Target, DUF4911 domain-containing protein from Thermodesulfobacteriota: MTNLPSDQNRCCRALYLRIAPARIGLLKFLLEGYDNLAVLSTDEARSGCVRLLVPRSRYQELMRFLTAIAGKLHA
Starting binder, a nanobody numbered sequentially along its chain: QVQLQESGGGLVQAGGSLRLSCAASGGTSSIDAMGWFRQAPGKEREFVAASDWNDGSTYYADSVRGRFTISRDNAKNTVYLEMNSLKPEDTAVYYCAAQKIWVSEYGEPGLYAFWGQGTQVTVSS

Predicted starting complex, target first:
Amino acid sequence: MTNLPSDQNRCCRALYLRIAPARIGLLKFLLEGYDNLAVLSTDEARSGCVRLLVPRSRYQELMRFLTAIAGKLHA
Amino acid sequence: QVQLQESGGGLVQAGGSLRLSCAASGGTSSIDAMGWFRQAPGKEREFVAASDWNDGSTYYADSVRGRFTISRDNAKNTVYLEMNSLKPEDTAVYYCAAQKIWVSEYGEPGLYAFWGQGTQVTVSS
């Protein structure tokens, strides 16, 4: 209701990656398939720089996800 | 294939200092960050320090901040860990690791693609 914990309201974390630009679409697709685990935005598409915004409570889940798929994100 | 080789480990008295080196070879243009992890017997691998290869930023575990310094020599593709004020709890096998894709999370071992074989550091009381 109106008394959400303040750290829950401010506890989204940003994770930054540099991946092959051709793999940005793959990463977005995989994240969407995991119940929108994180919101992907592009900082600089030509360089492959992306930002993942994830709730703090799901950060470790995102780490496990990225560990599992890291091999698919490099050229 | 990238290969990492640690050196500089050994036995040292508490309060002493050591300098570890990690040389990278073979396809090193794909490295975006290098760092150090350590593992004591029966424990999980623990983050120690990392250096971003692009902007030179450094990151440290709280347990070593102020005592350890990570540095690099890009011309030699080498990263160093200067360890001062060593304590018995710093005793571990120290591993060098490198990221294949850059990620702003340096403390997660699963995000490092390449690993050295490790060098033993023993700190006696």
All structures and binding outcomes here are computed from models, and none has been tested in the laboratory.

Leu111 of the binder sits in CDR3, the third binding loop, and packs on Leu66 in a target helix. What does p.Leu111Met do to predicted binding? The mutant is inferior by the score, so the parent, here the starting binder, stays. The model does not settle on a placement for Met111, so its contacts cannot be read. Methionine is still hydrophobic but more flexible, which may make it harder to hold in place.

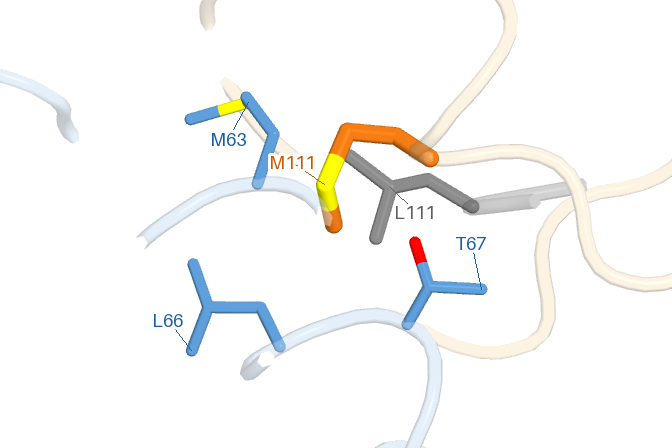
Close-up of p.Leu111Met, with the old side chain in gray, the new one in orange and target residues Met63, Leu66 and Thr67 in blue. These views use one predicted model apiece and draw its polar contacts as dashes; a bond that most other predictions lack is treated as absent in the text.

Trp102, also in CDR3, packs on target residues Tyr16, Leu17 and Arg18 along a strand, and its backbone hydrogen-bonds with the backbone of Arg18. How does p.Trp102His compare? The two are about equal by the score, and the parent is kept. His102 retains the backbone hydrogen bond and the packing on Arg18 but loses Tyr16 and Leu17. Perhaps the shared backbone bond matters more here than the large ring.

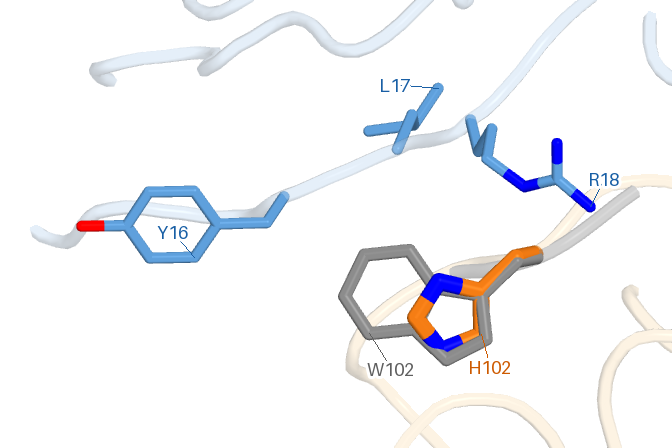
Close-up of p.Trp102His beside target residues Tyr16, Leu17 and Arg18.

At the edge of the interface, Lys100 of CDR3 lies against the target's His74. What follows from p.Lys100Ser? Predicted affinity hardly moves, and the parent is unchanged. Ser100 makes only marginal contact with His74, so the lysine's packing there probably contributes little.

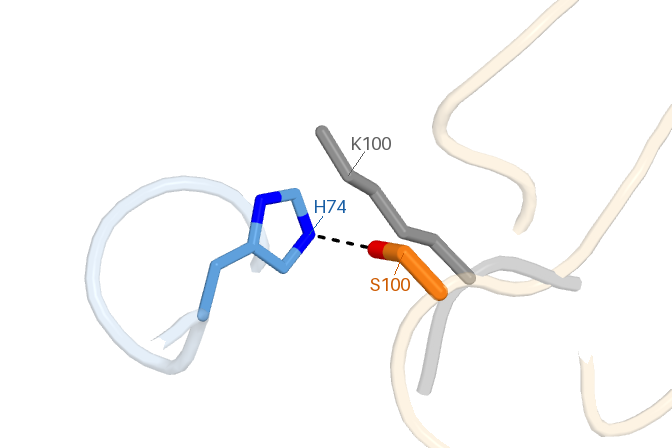
Close-up of p.Lys100Ser beside target residue His74.

Return to Leu111 and its contact with Leu66. What if the side chain is removed altogether, as in p.Leu111Gly? The mutant is less likely to bind, by the model, and is not carried forward. No reliable pose emerges for Gly111. Glycine has no side chain to offer the helix, so lost hydrophobic contact is a reasonable inference.

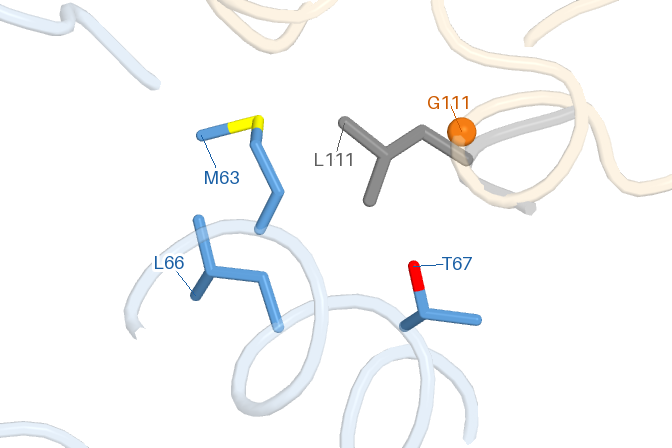
Close-up of p.Leu111Gly, laid onto the earlier design's pose, with target residues Met63, Leu66 and Thr67.

Next door, Gly110 makes only slight contact with Thr67 on the target helix. Does p.Gly110Tyr make use of this spot? The mutation is predicted to impair binding, and the parent remains. Tyr110 has no trustworthy placement. Its bulk may be hard to fit where a glycine sat, though the model shows no specific clash.

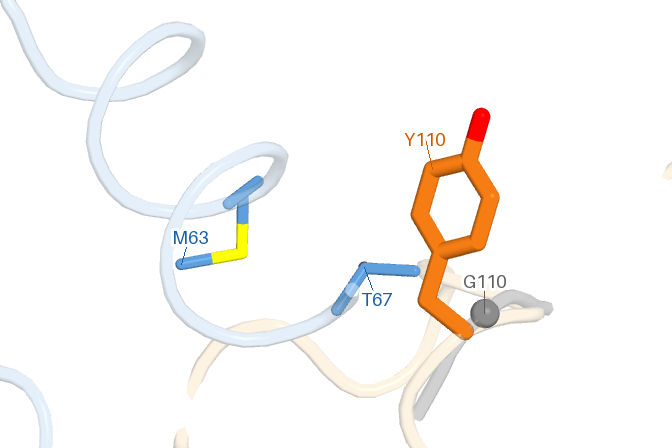
Close-up of p.Gly110Tyr, laid onto the earlier design's pose, with target residues Met63 and Thr67.

Glu108 of CDR3 packs on the target's Met63. What happens with p.Glu108His? Predicted affinity rises, and this mutant becomes the parent. His108 packs on the same methionine. One plausible reason is that a negative charge no longer sits against a hydrophobic side chain.

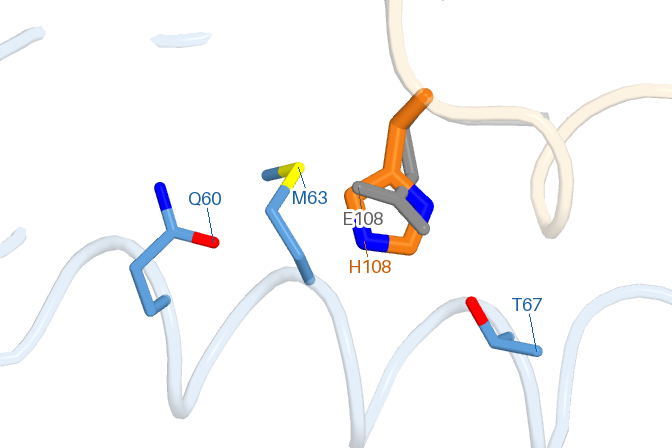
Close-up of p.Glu108His beside target residues Gln60, Met63 and Thr67.

With His108 in place, Lys100 still packs on His74. Can an aromatic ring do the job, as in p.Lys100Tyr? The mutant is far inferior by the score and is set aside. The model gives no dependable position for Tyr100, so the contacts offer no explanation for the size of the drop.

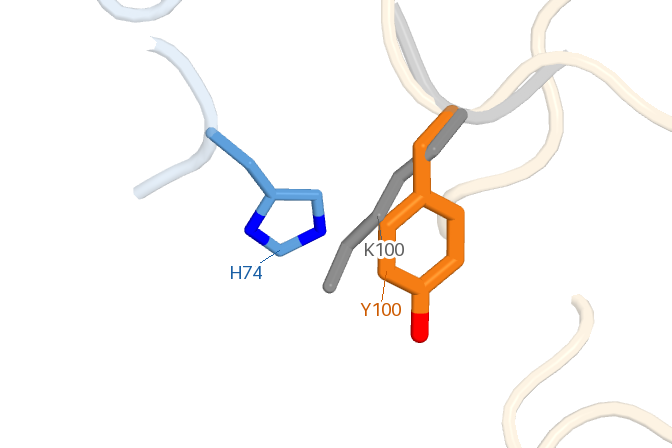
Close-up of p.Lys100Tyr, in the His108 parent, beside target residue His74.

Val103 lies mid-loop in CDR3 and packs on Leu15 and Leu17 of a target strand. What does p.Val103Ile bring? It is predicted to improve binding, and it joins His108 in the new parent. Ile103 touches the same two leucines. Its slightly larger hydrophobic side chain probably fills the space between them and the loop better.

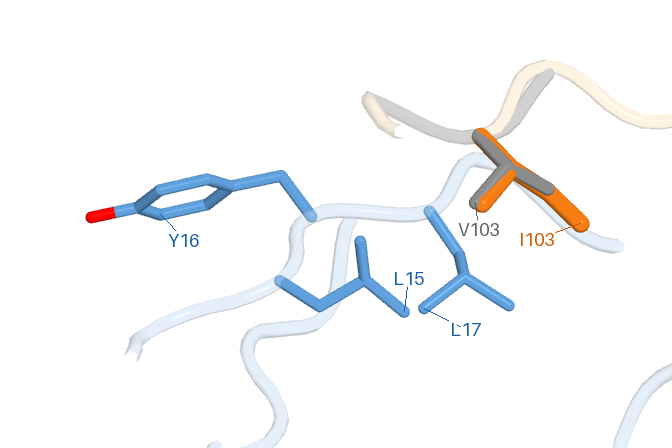
Close-up of p.Val103Ile beside target residues Leu15, Tyr16 and Leu17.

Now that Ile103 is present, is the answer different for p.Lys100Tyr, which again replaces a lysine resting on His74? By the score this mutant is inferior, though not by as wide a margin as before, and the parent holds. This time Tyr100 is placed, and it packs on His74 just as the lysine did. The listed contacts therefore don't explain the loss.

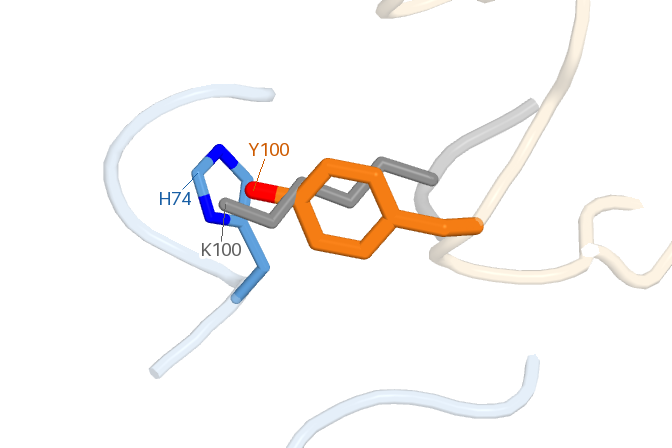
Close-up of p.Lys100Tyr, in the His108 and Ile103 parent, beside target residue His74.

Glu105 of CDR3 hydrogen-bonds to the target's Tyr59 and packs on Met63. What is the effect of p.Glu105Ser? Predicted affinity falls sharply, and the mutation is dropped. Ser105 cannot be placed with confidence. Being shorter and uncharged, it may fail to replace the glutamate's contacts in this version of the loop.

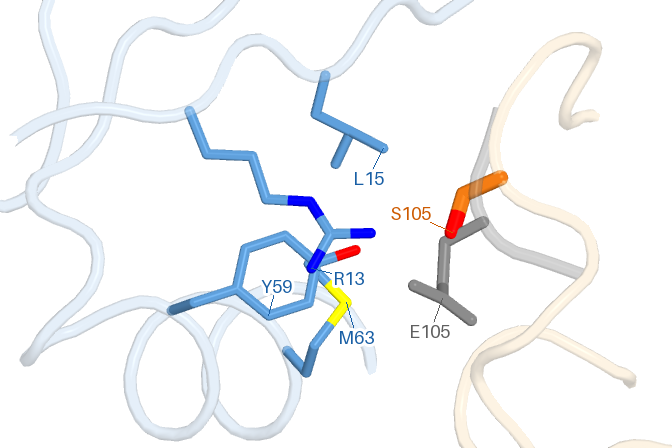
Close-up of p.Glu105Ser beside target residues Arg13, Leu15, Tyr59 and Met63.

Ala113, near the end of CDR3, has no lasting contact with the target. Is p.Ala113Lys therefore harmless? It is less likely to bind, by the model, and the parent stands. Lys113 also touches nothing steadily. Elsewhere the mutant even gains contacts: the backbone of Gly110 hydrogen-bonds to Thr67, and Leu111 packs on Met63. Nothing in these contacts accounts for the decline.

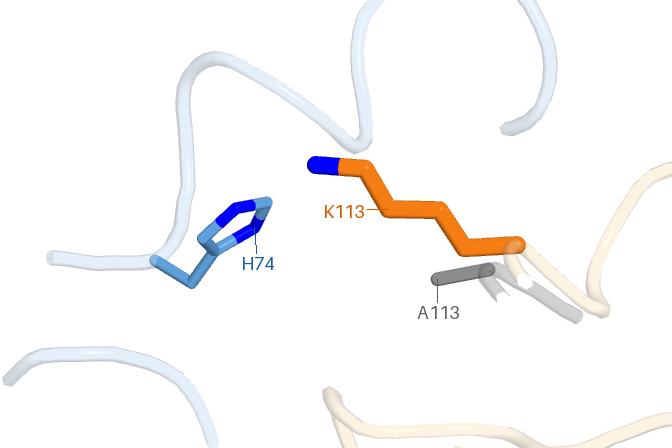
Close-up of p.Ala113Lys, with target residue His74.

Four CDR3 positions change together in p.Lys100Asn/Ser104Asp/Glu105Asp/Leu111Ile. In the parent, Lys100 packs on His74, Glu105 contacts Tyr59 and Met63, and Leu111 packs on Leu66. Ser104 packs on Tyr16 and hydrogen-bonds with its backbone through both side chain and backbone. Where does the set lead? The mutant is far less likely to bind, by the model, and all four mutations are left behind. Asn100 packs on Ala70 and its backbone hydrogen-bonds to His74, Asp104 keeps the Tyr16 contacts, and Ile111 moves to Met63. Asp105 keeps Tyr59 but loses Met63. In CDR1, Asp32 gives up its salt bridge with the target's Arg18, while Asp52 of CDR2 gains one. The drop cannot be pinned on any single mutation.

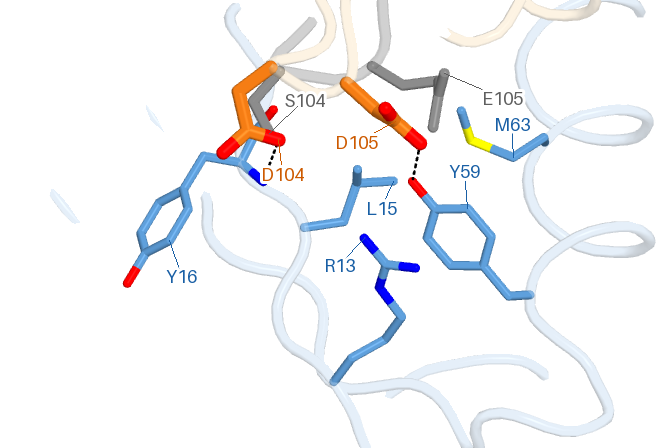
Close-up of p.Ser104Asp/Glu105Asp from the four-mutation set, beside target residues Arg13, Leu15, Tyr16, Tyr59 and Met63.

Another set is p.Lys100Tyr/Glu105Ser/Gly107Trp/Gly110Thr. Lys100 and Glu105 have the contacts already described, Gly107 has no steady one, and Gly110 only grazes Thr67. How does the combination fare? It is superior by the score and becomes the parent, with His108 and Ile103 retained. Tyr100 now packs on Ala70, Gly71 and His74, and Ser105 hydrogen-bonds to Tyr59. Thr110 packs on Met63 and Arg64, and its backbone hydrogen-bonds to Thr67. Trp107 still touches nothing steadily. Asp52 adds a salt bridge with Arg18, Asn54 packs on that arginine, and Ser30 reaches His74, while Trp102 loses Tyr16 and Leu17. The gain belongs to the set: Tyr100 and Ser105 each scored worse alone in the previous parent, and the other two were not tried alone.

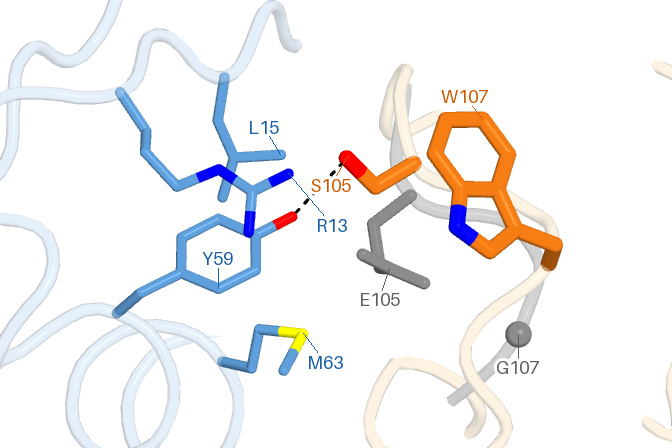
Close-up of p.Glu105Ser/Gly107Trp from the four-mutation set, beside target residues Arg13, Leu15, Tyr59 and Met63.

In this parent, Asp32 of CDR1 forms a salt bridge with Arg18 on the target strand. What does p.Asp32Ser change? The mutation is predicted to impair binding severely, and it is rejected. Ser32 has no steady contact, and the salt bridge from Asp52 disappears as well. The likely reason is charge: Arg18 is left without either of its acidic partners.

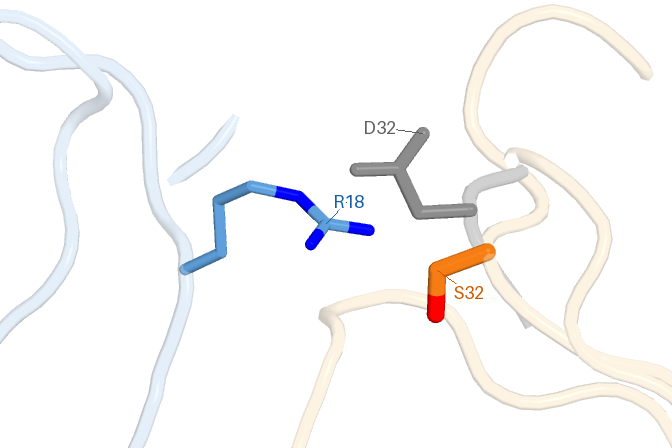
Close-up of p.Asp32Ser beside target residue Arg18.

Consider p.Asp32Ile/Ile101Val/Thr110Gly/Tyr112Met. Asp32 pairs with Arg18, Ile101 packs on Ile19, Ala70 and Leu73, Thr110 holds Met63, Arg64 and Thr67, and Tyr112 brushes Thr67. Is the whole tolerated? By the score it is far inferior, and the parent survives intact. None of the four new residues has a confident placement. Losing the charge at position 32 may well contribute, but the shares of the four cannot be separated.

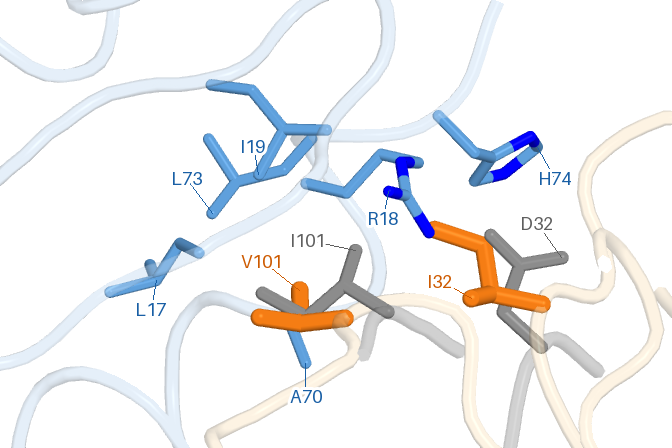
Close-up of p.Asp32Ile/Ile101Val from the four-mutation set, beside target residues Leu17, Arg18, Ile19, Ala70, Leu73 and His74.

One more set spans CDR2 and CDR3: p.Asn54Ile/Ile103Leu/Ser104Phe/Ser105Gly. Asn54 packs on Arg18, Ile103 on Leu15 and Leu17, Ser104 bonds with the backbone of Tyr16, and Ser105 hydrogen-bonds to Tyr59. What becomes of binding? Predicted affinity falls heavily, and the set is discarded. The model places none of the new residues reliably. Phe104 and Gly105 lack the side-chain hydroxyls of the serines they replace, which may cost hydrogen bonds, though no one mutation can be blamed.

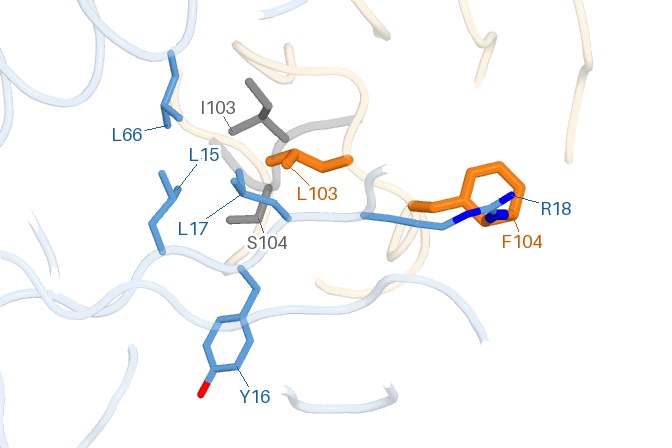
Close-up of p.Ile103Leu/Ser104Phe from the four-mutation set, beside target residues Leu15, Tyr16, Leu17, Arg18 and Leu66.

In the current parent, Leu111 packs on Met63 rather than Leu66. What does p.Leu111Ile do here? The mutant is more likely to bind, by the model, and it replaces the parent. Ile111 packs on Met63 as the leucine did, while Ser105 loses its hydrogen bond to Tyr59 and His108 its packing there. The contacts alone would not forecast a gain; a better fit of the branched side chain is possible but unproven.

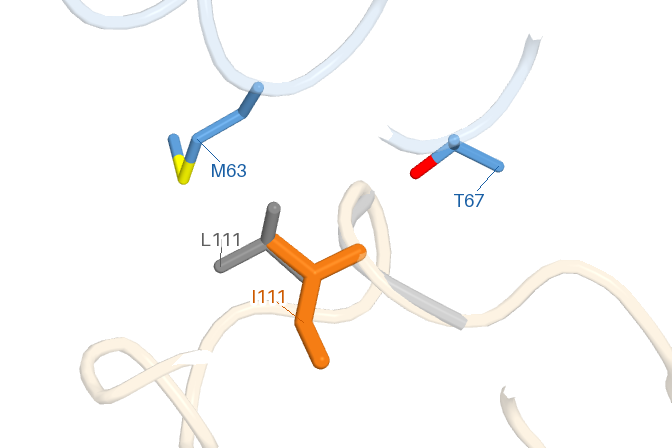
Close-up of p.Leu111Ile beside target residues Met63 and Thr67.

This last mutant is the best design overall, predicted to bind far better than the starting binder. It carries p.Lys100Tyr/Val103Ile/Glu105Ser/Gly107Trp/Glu108His/Gly110Thr/Leu111Ile.
Final binder: QVQLQESGGGLVQAGGSLRLSCAASGGTSSIDAMGWFRQAPGKEREFVAASDWNDGSTYYADSVRGRFTISRDNAKNTVYLEMNSLKPEDTAVYYCAAQYIWISSYWHPTIYAFWGQGTQVTVSS

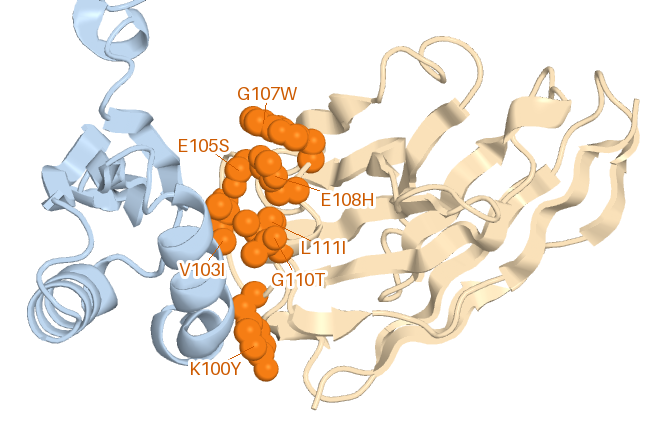
The whole final complex, with the target in pale blue, the binder in pale orange and the side chains that differ from the start as orange spheres.

What does this target want from a binder, so far as the predictions go? They favor acidic side chains facing Arg18: Asp32 is the clearest case, with Asp52 as a second partner. Along the target strand, they favor a branched hydrophobic residue at 103, against Leu15 and Leu17, and a small polar one at 104, where serine bonds with the backbone of Tyr16. Position 102 tolerates histidine, at least in the starting binder. Ile101 packs on Ile19, Ala70 and Leu73, but its own worth is untested.

Against the helix, histidine is favored over glutamate at 108. Position 111 suits a well-fitted hydrophobic side chain: methionine and glycine score worse than leucine, and isoleucine helps in the final setting. Tyrosine at 100, serine at 105 and threonine at 110 are supported only as part of a set that also includes Trp107, and the first two score worse when introduced singly. The predictions advise against removing the charge at 32, placing tyrosine at 110 or lysine at 113, and assuming that a mutation's effect will carry over from one parent to another.